The target was Toll-like receptor 4 from Mytilus coruscus, possibly a single domain, with the sequence: MTKSKYVRDNLAQKDDRNYTYSAFISYSNDEQDFIIKEFIPILEERDNVQLCIHKRDFLPGNEISYNITSSIHESRNVICIITKSFLESYYCMFEFNMARMESIYARNGNRMLFLVFYEQLRPQDLPLVMLELVEKGSYIEYPNDEQGNIVFWDKLKEAMT

The starting design was an 83-residue minibinder: MVTMEELRELAKGVETDEEIKEFMKEFNKLLDPVEKKLRRKKRELYENGDEDMTEYDPELENVKELKDGEAEIILEIIKKKKQ

Structure prediction before any mutation:
């Protein structure tokens, strides 16, 4: 095996610490149906991937910012569902930024933040810090056919375990 | 033009979630136009076939560093509230 192959496949890097959740899912309200109809049934129910979802799993009593940063810290991975609505949402961008800080300061730069492009967006429409993740290969595009769909969910499960 | 020192001064006294939201909003007003301009200029170098494709890379790296700094400052604010 060569170093160039490992560099290109870095999405497979794994953290062996114990976490409350396999993944924290950040998405805008416009993508709630995708989360309910596909993410939860496939990853959580079929594949037994423990998900943290803000609208379902946060309890009242703490400030939302603290709940977000704590949940990211207790999650092995963070998955951001990238759409135009995600980029325009304060809470989504806050979650994305806090996940970047977790990667840098708590995970020693190990890959834990992944982008799912649910919508086709131009590179110039993405923030520079998000393009950095794309250049590192920390993303998956949501497919438009049935065979790609099967591969997509299998790859996503593997990245999170 | 924006520096980390200026960014930390802008963040002084920010404590609540609403104040954090306003800080992020003000930071974006300052930096989004700068980032878009630099990325447009880099794209123009590429489209014109200029040999020095790296001319704006130091300024783009500084924009990345400021965005990391913003997020770091916000994390510090959140951690301080729990002390």
């Amino acid at each position: 095996m060569t170093k160039s192959k490992y560099v290109r496949d870095n999405l497979a890097q794994k953290d062996d610490r114990n976490y409350t959740y396999s993944a924290f899912i950040s998405y805008s309200n416009d993508e709630q149906d995708f989360i309910i109809k596909e993410f939860i049934p496939i990853l959580e129910e079929r594949d037994n991937v423990q998900l943290c979802i803000h609208k379902r799993d946060f309890l009242p009593g703490n400030e939302i910012s603290y709940n977000i940063t704590s949940s990211i810290h207790e999650s092995r991975n963070v998955i951001c569902i990238i759409t135009k609505s995600f980029l325009e949402s304060y809470y989504c961008m806050f979650e994305f930024n806090m996940a970047r800080m977790e990667s840098i300061y708590a995970r020693n730069g190990n890959r834990m933040l992944f982008l799912v492009f649910y919508e086709q967006l131009r590179p110039q429409d993405l923030p520079l810090v998000m393009l950095e993740l794309v250049e590192k290969g920390s993303y998956i595009e949501y497919p438009n056919d049935e065979q790609g769909n099967i591969v997509f969910w299998d790859k996503l499960k593997e990245a999170m375990t | 033009m924006v520096t980390m020192e200026e960014l930390r001064e802008l963040a002084k006294g920010v404590e609540t979630d609403e104040e954090i939201k306003e800080f992020m909003k003000e930071f974006n007003k300052l930096l989004d136009p700068v980032e878009k301009k630099l990325r447009r200029k880099k794209r123009e170098l590429y489209e014109n076939g200029d040999e020095d494709m790296t001319e704006y890379d130091p300024e783009l790296e500084n924009v990345k560093e400021l965005k990391d700094g913003e997020a770091e400052i916000i994390l510090e604010i959140i951690k301080k509230k729990k002390q």

The site lay mostly on helices. Binder helices 2 and 3 covered a hydrophobic patch formed by target Y90, F94, M98 and M101, and also reached target segments E63 to T69 and P123 to V129. All structures and binding outcomes described here were computed, and none was measured.

## Round 1: R39L

Binder R39, on helix 2, hydrogen-bonded to the backbone of target P123 and L126 and rested against target L128. Judged against the starting design, the R39L variant's predicted hold on the target was firmer. Leucine gave up those contacts and met target L131, suggesting that a compact hydrophobic side chain suited this leucine-rich surface better than a charged one. The variant became the running best.

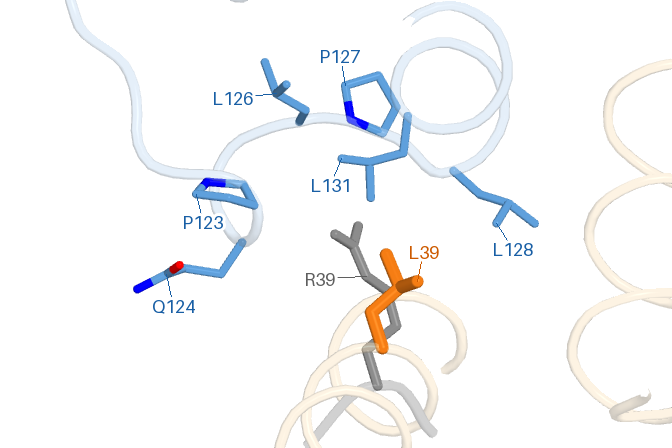
R39L beside target P123, L126, L128 and L131, with the old side chain gray, the new one orange and target residues blue. Throughout, dashed lines are the polar contacts of just the one model drawn; a bond that most other predictions lack is treated as absent in the text.

## Round 2: V63M

Binder V63, on helix 3, touched target L128. With V63M, the binder was predicted to bind much less strongly. The variant could not be placed reliably on the target; methionine may have been too long for the space beside target L128. Valine was retained.

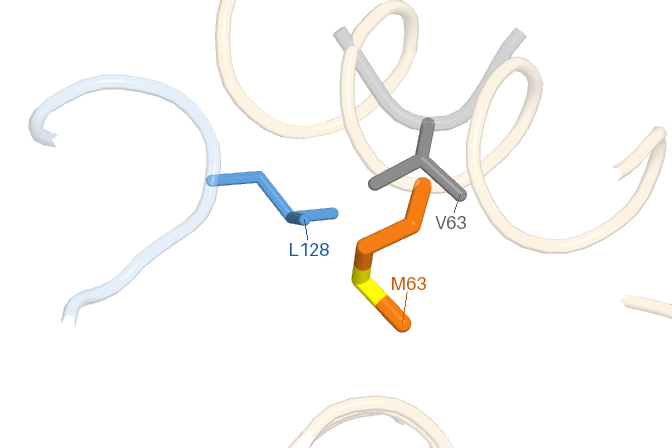
V63M with target L128.

## Round 3: V2I

Binder V2 lay in a loop and had no persistent target contact. Adding V2I made modelled binding tighter. Isoleucine likewise made no lasting contact, although a salt bridge appeared elsewhere, between binder K64 and target E132. The contacts did not explain how the substitution helped. V2I joined R39L in the running best.

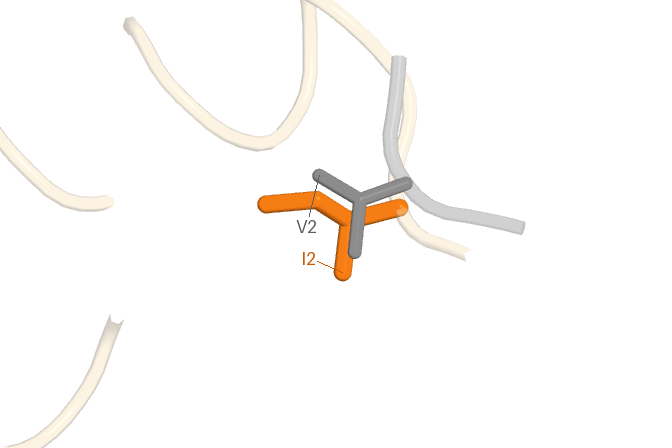
V2I, with no target residue near enough to be drawn.

## Round 4: L60G

Binder L60, on helix 3, leaned against target L128. After L60G, predicted binding deteriorated sharply. No dependable binding arrangement emerged. Glycine removes the hydrophobic side chain and tends to destabilize helices, and either effect could have contributed. Leucine was kept.

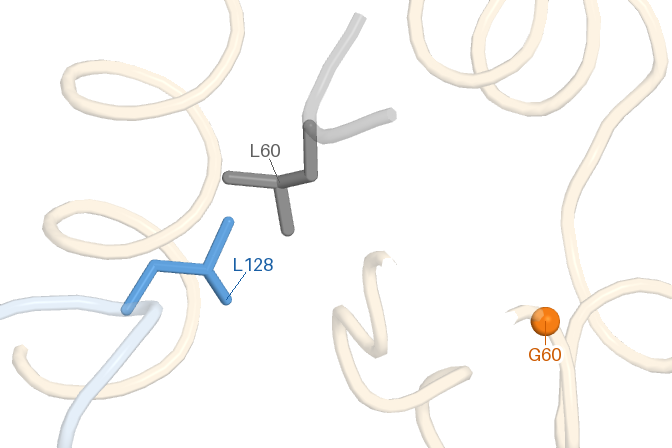
L60G with target L128, the variant overlaid on the earlier design's pose.

## Round 5: I78V

Binder I78, on helix 3, nestled among target S65, Y66, T69 and F94. With I78V introduced, computed affinity held roughly steady. Valine kept only target S65 and T69, but binder I20 now met target F94 and binder K81 hydrogen-bonded to target S65, perhaps compensating for the missing methyl group. The substitution was not carried forward.

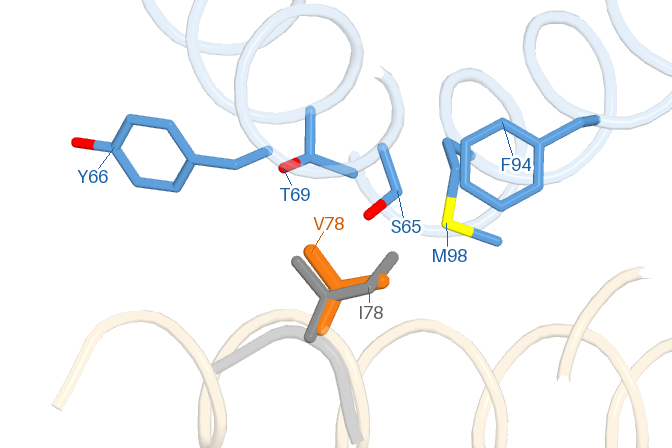
I78V among target S65, Y66, T69, F94 and M98.

## Round 6: M24L

Binder M24, on helix 2, lay against target Y90 and F94. Compared with the running best, the M24L variant had a looser predicted hold. Leucine touched both aromatic residues, but binder L39 and K67 lost target L131 and V129, respectively. Flexible, unbranched methionine may have fitted the rings without disturbing the rest of the interface, and it stayed.

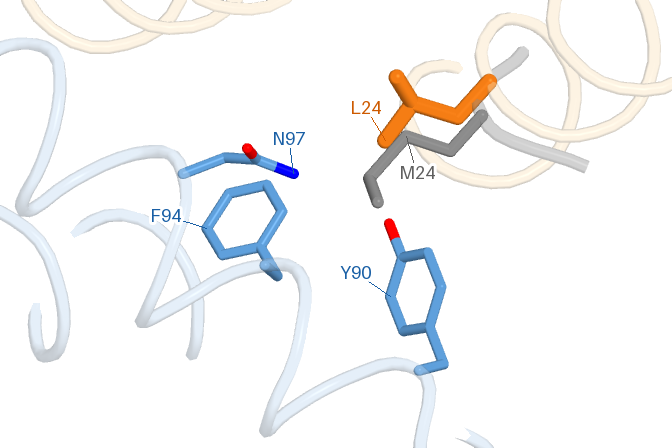
M24L near target Y90, F94 and N97.

## Round 7: K82Q

Binder K82, on helix 3, contacted target Y66. The binder carrying K82Q was expected to bind about as strongly. Glutamine preserved the contact, which apparently did not require a positive charge. The running best was unchanged.

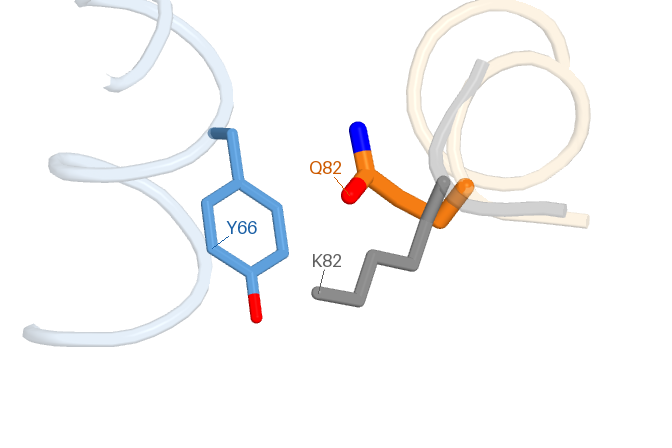
K82Q beside target Y66.

## Round 8: I20N

Binder I20, on helix 2, only grazed target Y90 and F94. Adding I20N made predicted binding far weaker. The binder shifted, with asparagine against target I64; binder D17 lost its hydrogen bonds to the target backbone, and binder L39 left target L131. A polar amide was probably ill suited to the edge of the aromatic patch. The substitution was discarded.

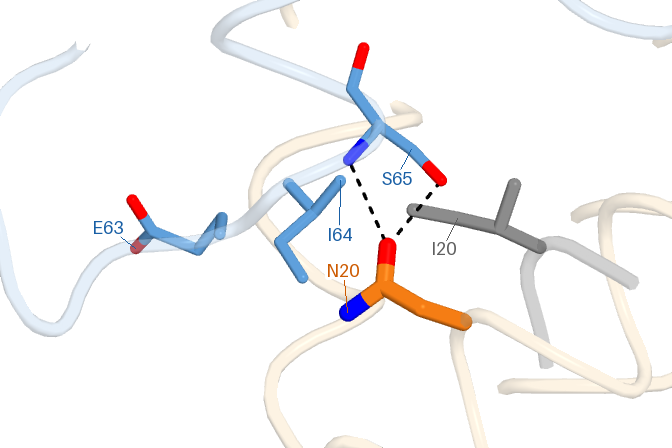
I20N with target E63, I64 and S65, the earlier binder overlaid on the variant's pose.

## Round 9: E35D

Binder E35, on helix 2, hydrogen-bonded to the backbone of target L128. Modelled binding deteriorated greatly after E35D. Aspartate, one methylene shorter, merely brushed that leucine and presumably could not reach its backbone. Nearby packing rearranged: binder L38 and L39 met target L128, binder V63 lost it, and binder L39 lost target L131. A new salt bridge from binder K42 to target E135 did not compensate. Glutamate was retained.

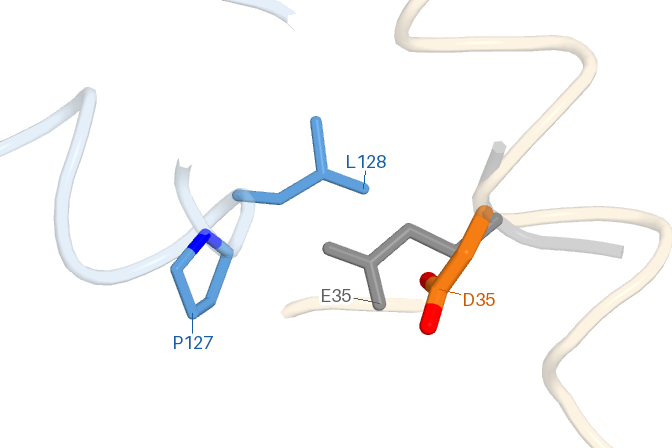
E35D beside target P127 and L128.

## Round 10: A71G

Binder A71, on helix 3, sat against target N97 and M101. With A71G introduced, predicted affinity fell steeply. The binder moved, forming a hydrogen bond from the glycine backbone to target Y105 and a salt bridge from K42 to target E135. Binder K64 lost its salt bridge, and binder L75 lost target T69 and M98. The alanine methyl probably helped seat and stiffen the helix, and it was kept.

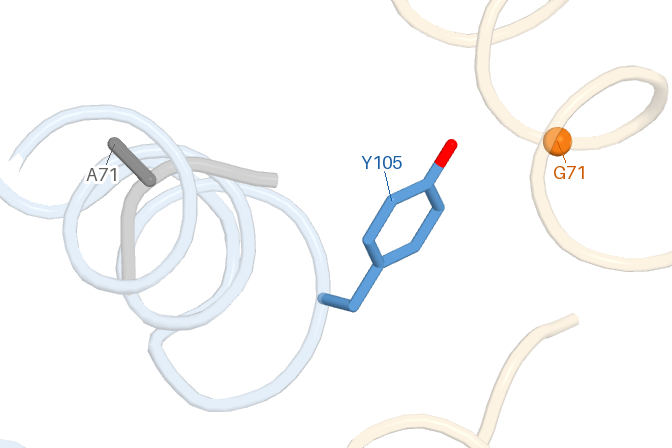
A71G with target Y105, the earlier binder overlaid on the variant's pose.

## Round 11: A71V

A71V enlarged the same binder alanine beside target N97 and M101. Against the running best, this variant's computed hold was much looser. Valine additionally reached target M98, and binder D68 met target M101, but binder L75 and I78 lost target T69 and binder V63 lost target L128. Together with round 10, this suggested a space sized for one methyl group. Alanine remained.

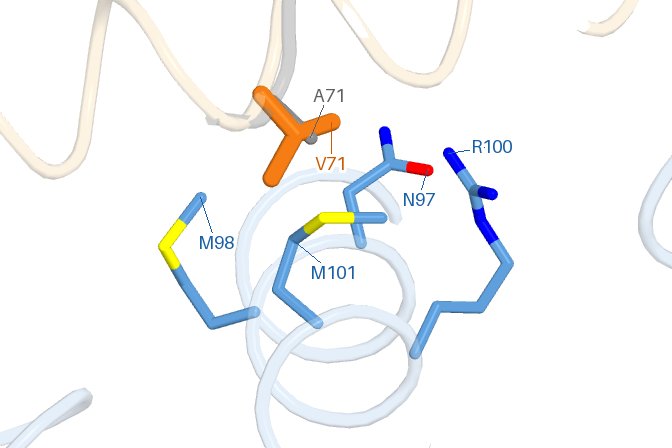
A71V among target N97, M98, R100 and M101.

## Round 12: I78N

I78N placed an amide where the binder's isoleucine met target S65, Y66, T69 and F94. The resulting binder was predicted to bind far less strongly. No reliable complex was obtained. Because valine had been tolerated, the position seemed to depend more on hydrophobic character than on exact size. Isoleucine was kept.

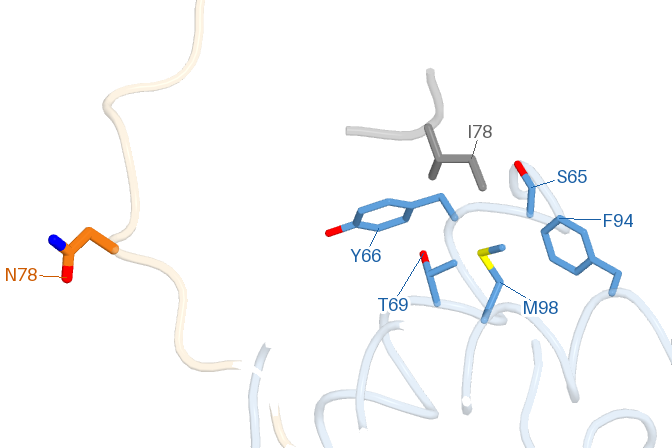
I78N with target S65, Y66, T69 and F94, the variant overlaid on the earlier design's pose.

## Round 13: K81A

In the running best, binder K81 on helix 3 made only glancing contact with target E63 and S65. Adding K81A made little difference to expected binding. Alanine had no consistent partner, and binder I78 lost target T69. The lysine therefore appeared dispensable, although the substitution was not adopted.

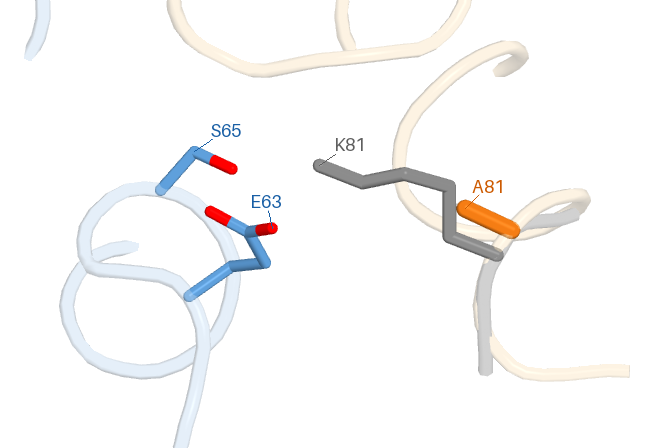
K81A near target E63 and S65.

## Round 14: D17Q

Binder D17, on helix 2, hydrogen-bonded to the backbone of target I64 and S65 and to the serine's side chain. After D17Q, computed binding deteriorated severely. Glutamine rested on target I64 without those bonds, the binder changed position, and its L75 lost target T69. The short carboxylate probably provided an anchor that the longer, neutral amide could not reproduce. Aspartate stayed.

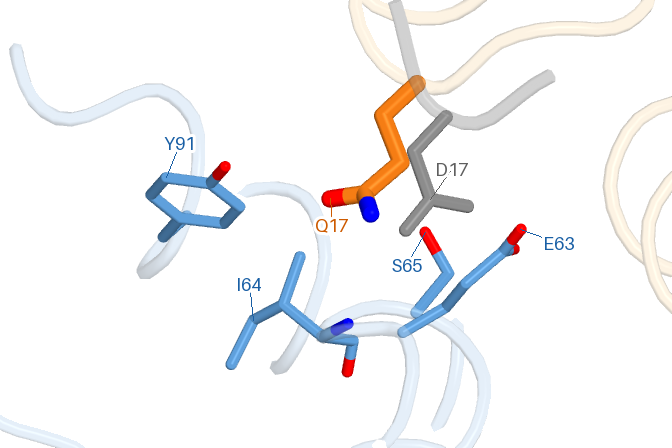
D17Q with target E63, I64, S65 and Y91.

## Round 15: L39F

Binder L39, introduced in round 1, contacted target L131. With L39F in place, modelled affinity fell a long way. Phenylalanine spread across target P123, Q124, L128 and L131. Binder E35 and L38 gained packing against target L128 and binder K42 paired with target E135, while binder V63 lost target L128. Despite the added contacts, the ring may have crowded this corner, where leucine had also outperformed the longer arginine. Leucine was retained.

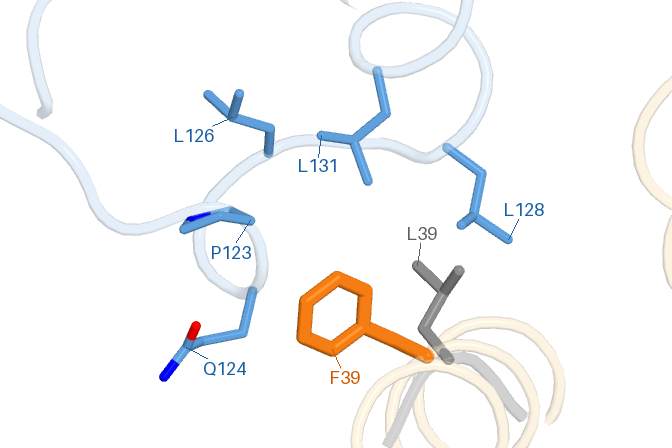
L39F among target P123, Q124, L126, L128 and L131.

## Round 16: E35M

E35M replaced the binder glutamate that bonded to the backbone of target L128. Relative to the running best, the variant's predicted hold was far looser. Its placement on the target was uncertain. Since neither methionine's length nor aspartate's charge sufficed, the position probably needed both reach and a strong hydrogen-bond acceptor. The substitution was set aside.

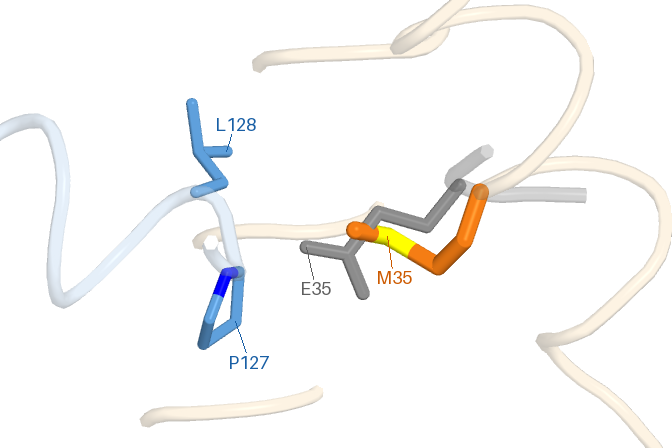
E35M with target P127 and L128, the variant overlaid on the earlier design's pose.

## The resulting design and the target's preferences

The overall best design carried V2I and R39L and was predicted to bind far better than the starting design: MITMEELRELAKGVETDEEIKEFMKEFNKLLDPVEKKLLRKKRELYENGDEDMTEYDPELENVKELKDGEAEIILEIIKKKKQ

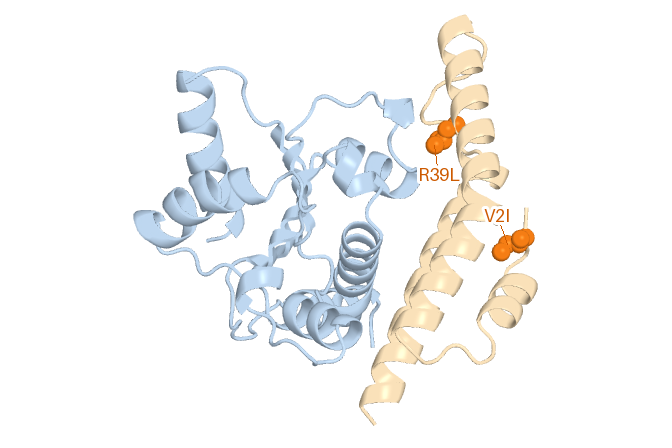
The whole final complex, with the target pale blue, the binder pale orange and the V2I and R39L side chains as orange spheres.

The predictions favored two carboxylate anchors on binder helix 2: aspartate at 17 for target I64 and S65, and glutamate at 35 for the backbone of target L128. Around the target's hydrophobic patch, they preferred a binder with methionine at 24, alanine at 71, isoleucine or valine at 78 and a nonpolar residue at 20. Around target L128 and L131, they favored binder L39, L60 and V63. Isoleucine at binder position 2 helped for no evident reason, while positions 81 and 82 tolerated the substitutions tried.

Other modelled contacts were never tested by substitution. These included packing by binder I74 and L75, salt bridges from binder K64 and D68 to target E132 and R100, respectively, and a hydrogen bond from binder E72 to target Y105.

On the binder, the predictions argued against altering either anchor, placing polar amides at 20 or 78, using glycine at 60 or 71, and exceeding the bulk of the preferred residues at 39, 63 or 71. They favored side chains matched to the local space and chemistry over those that simply touched more of the target.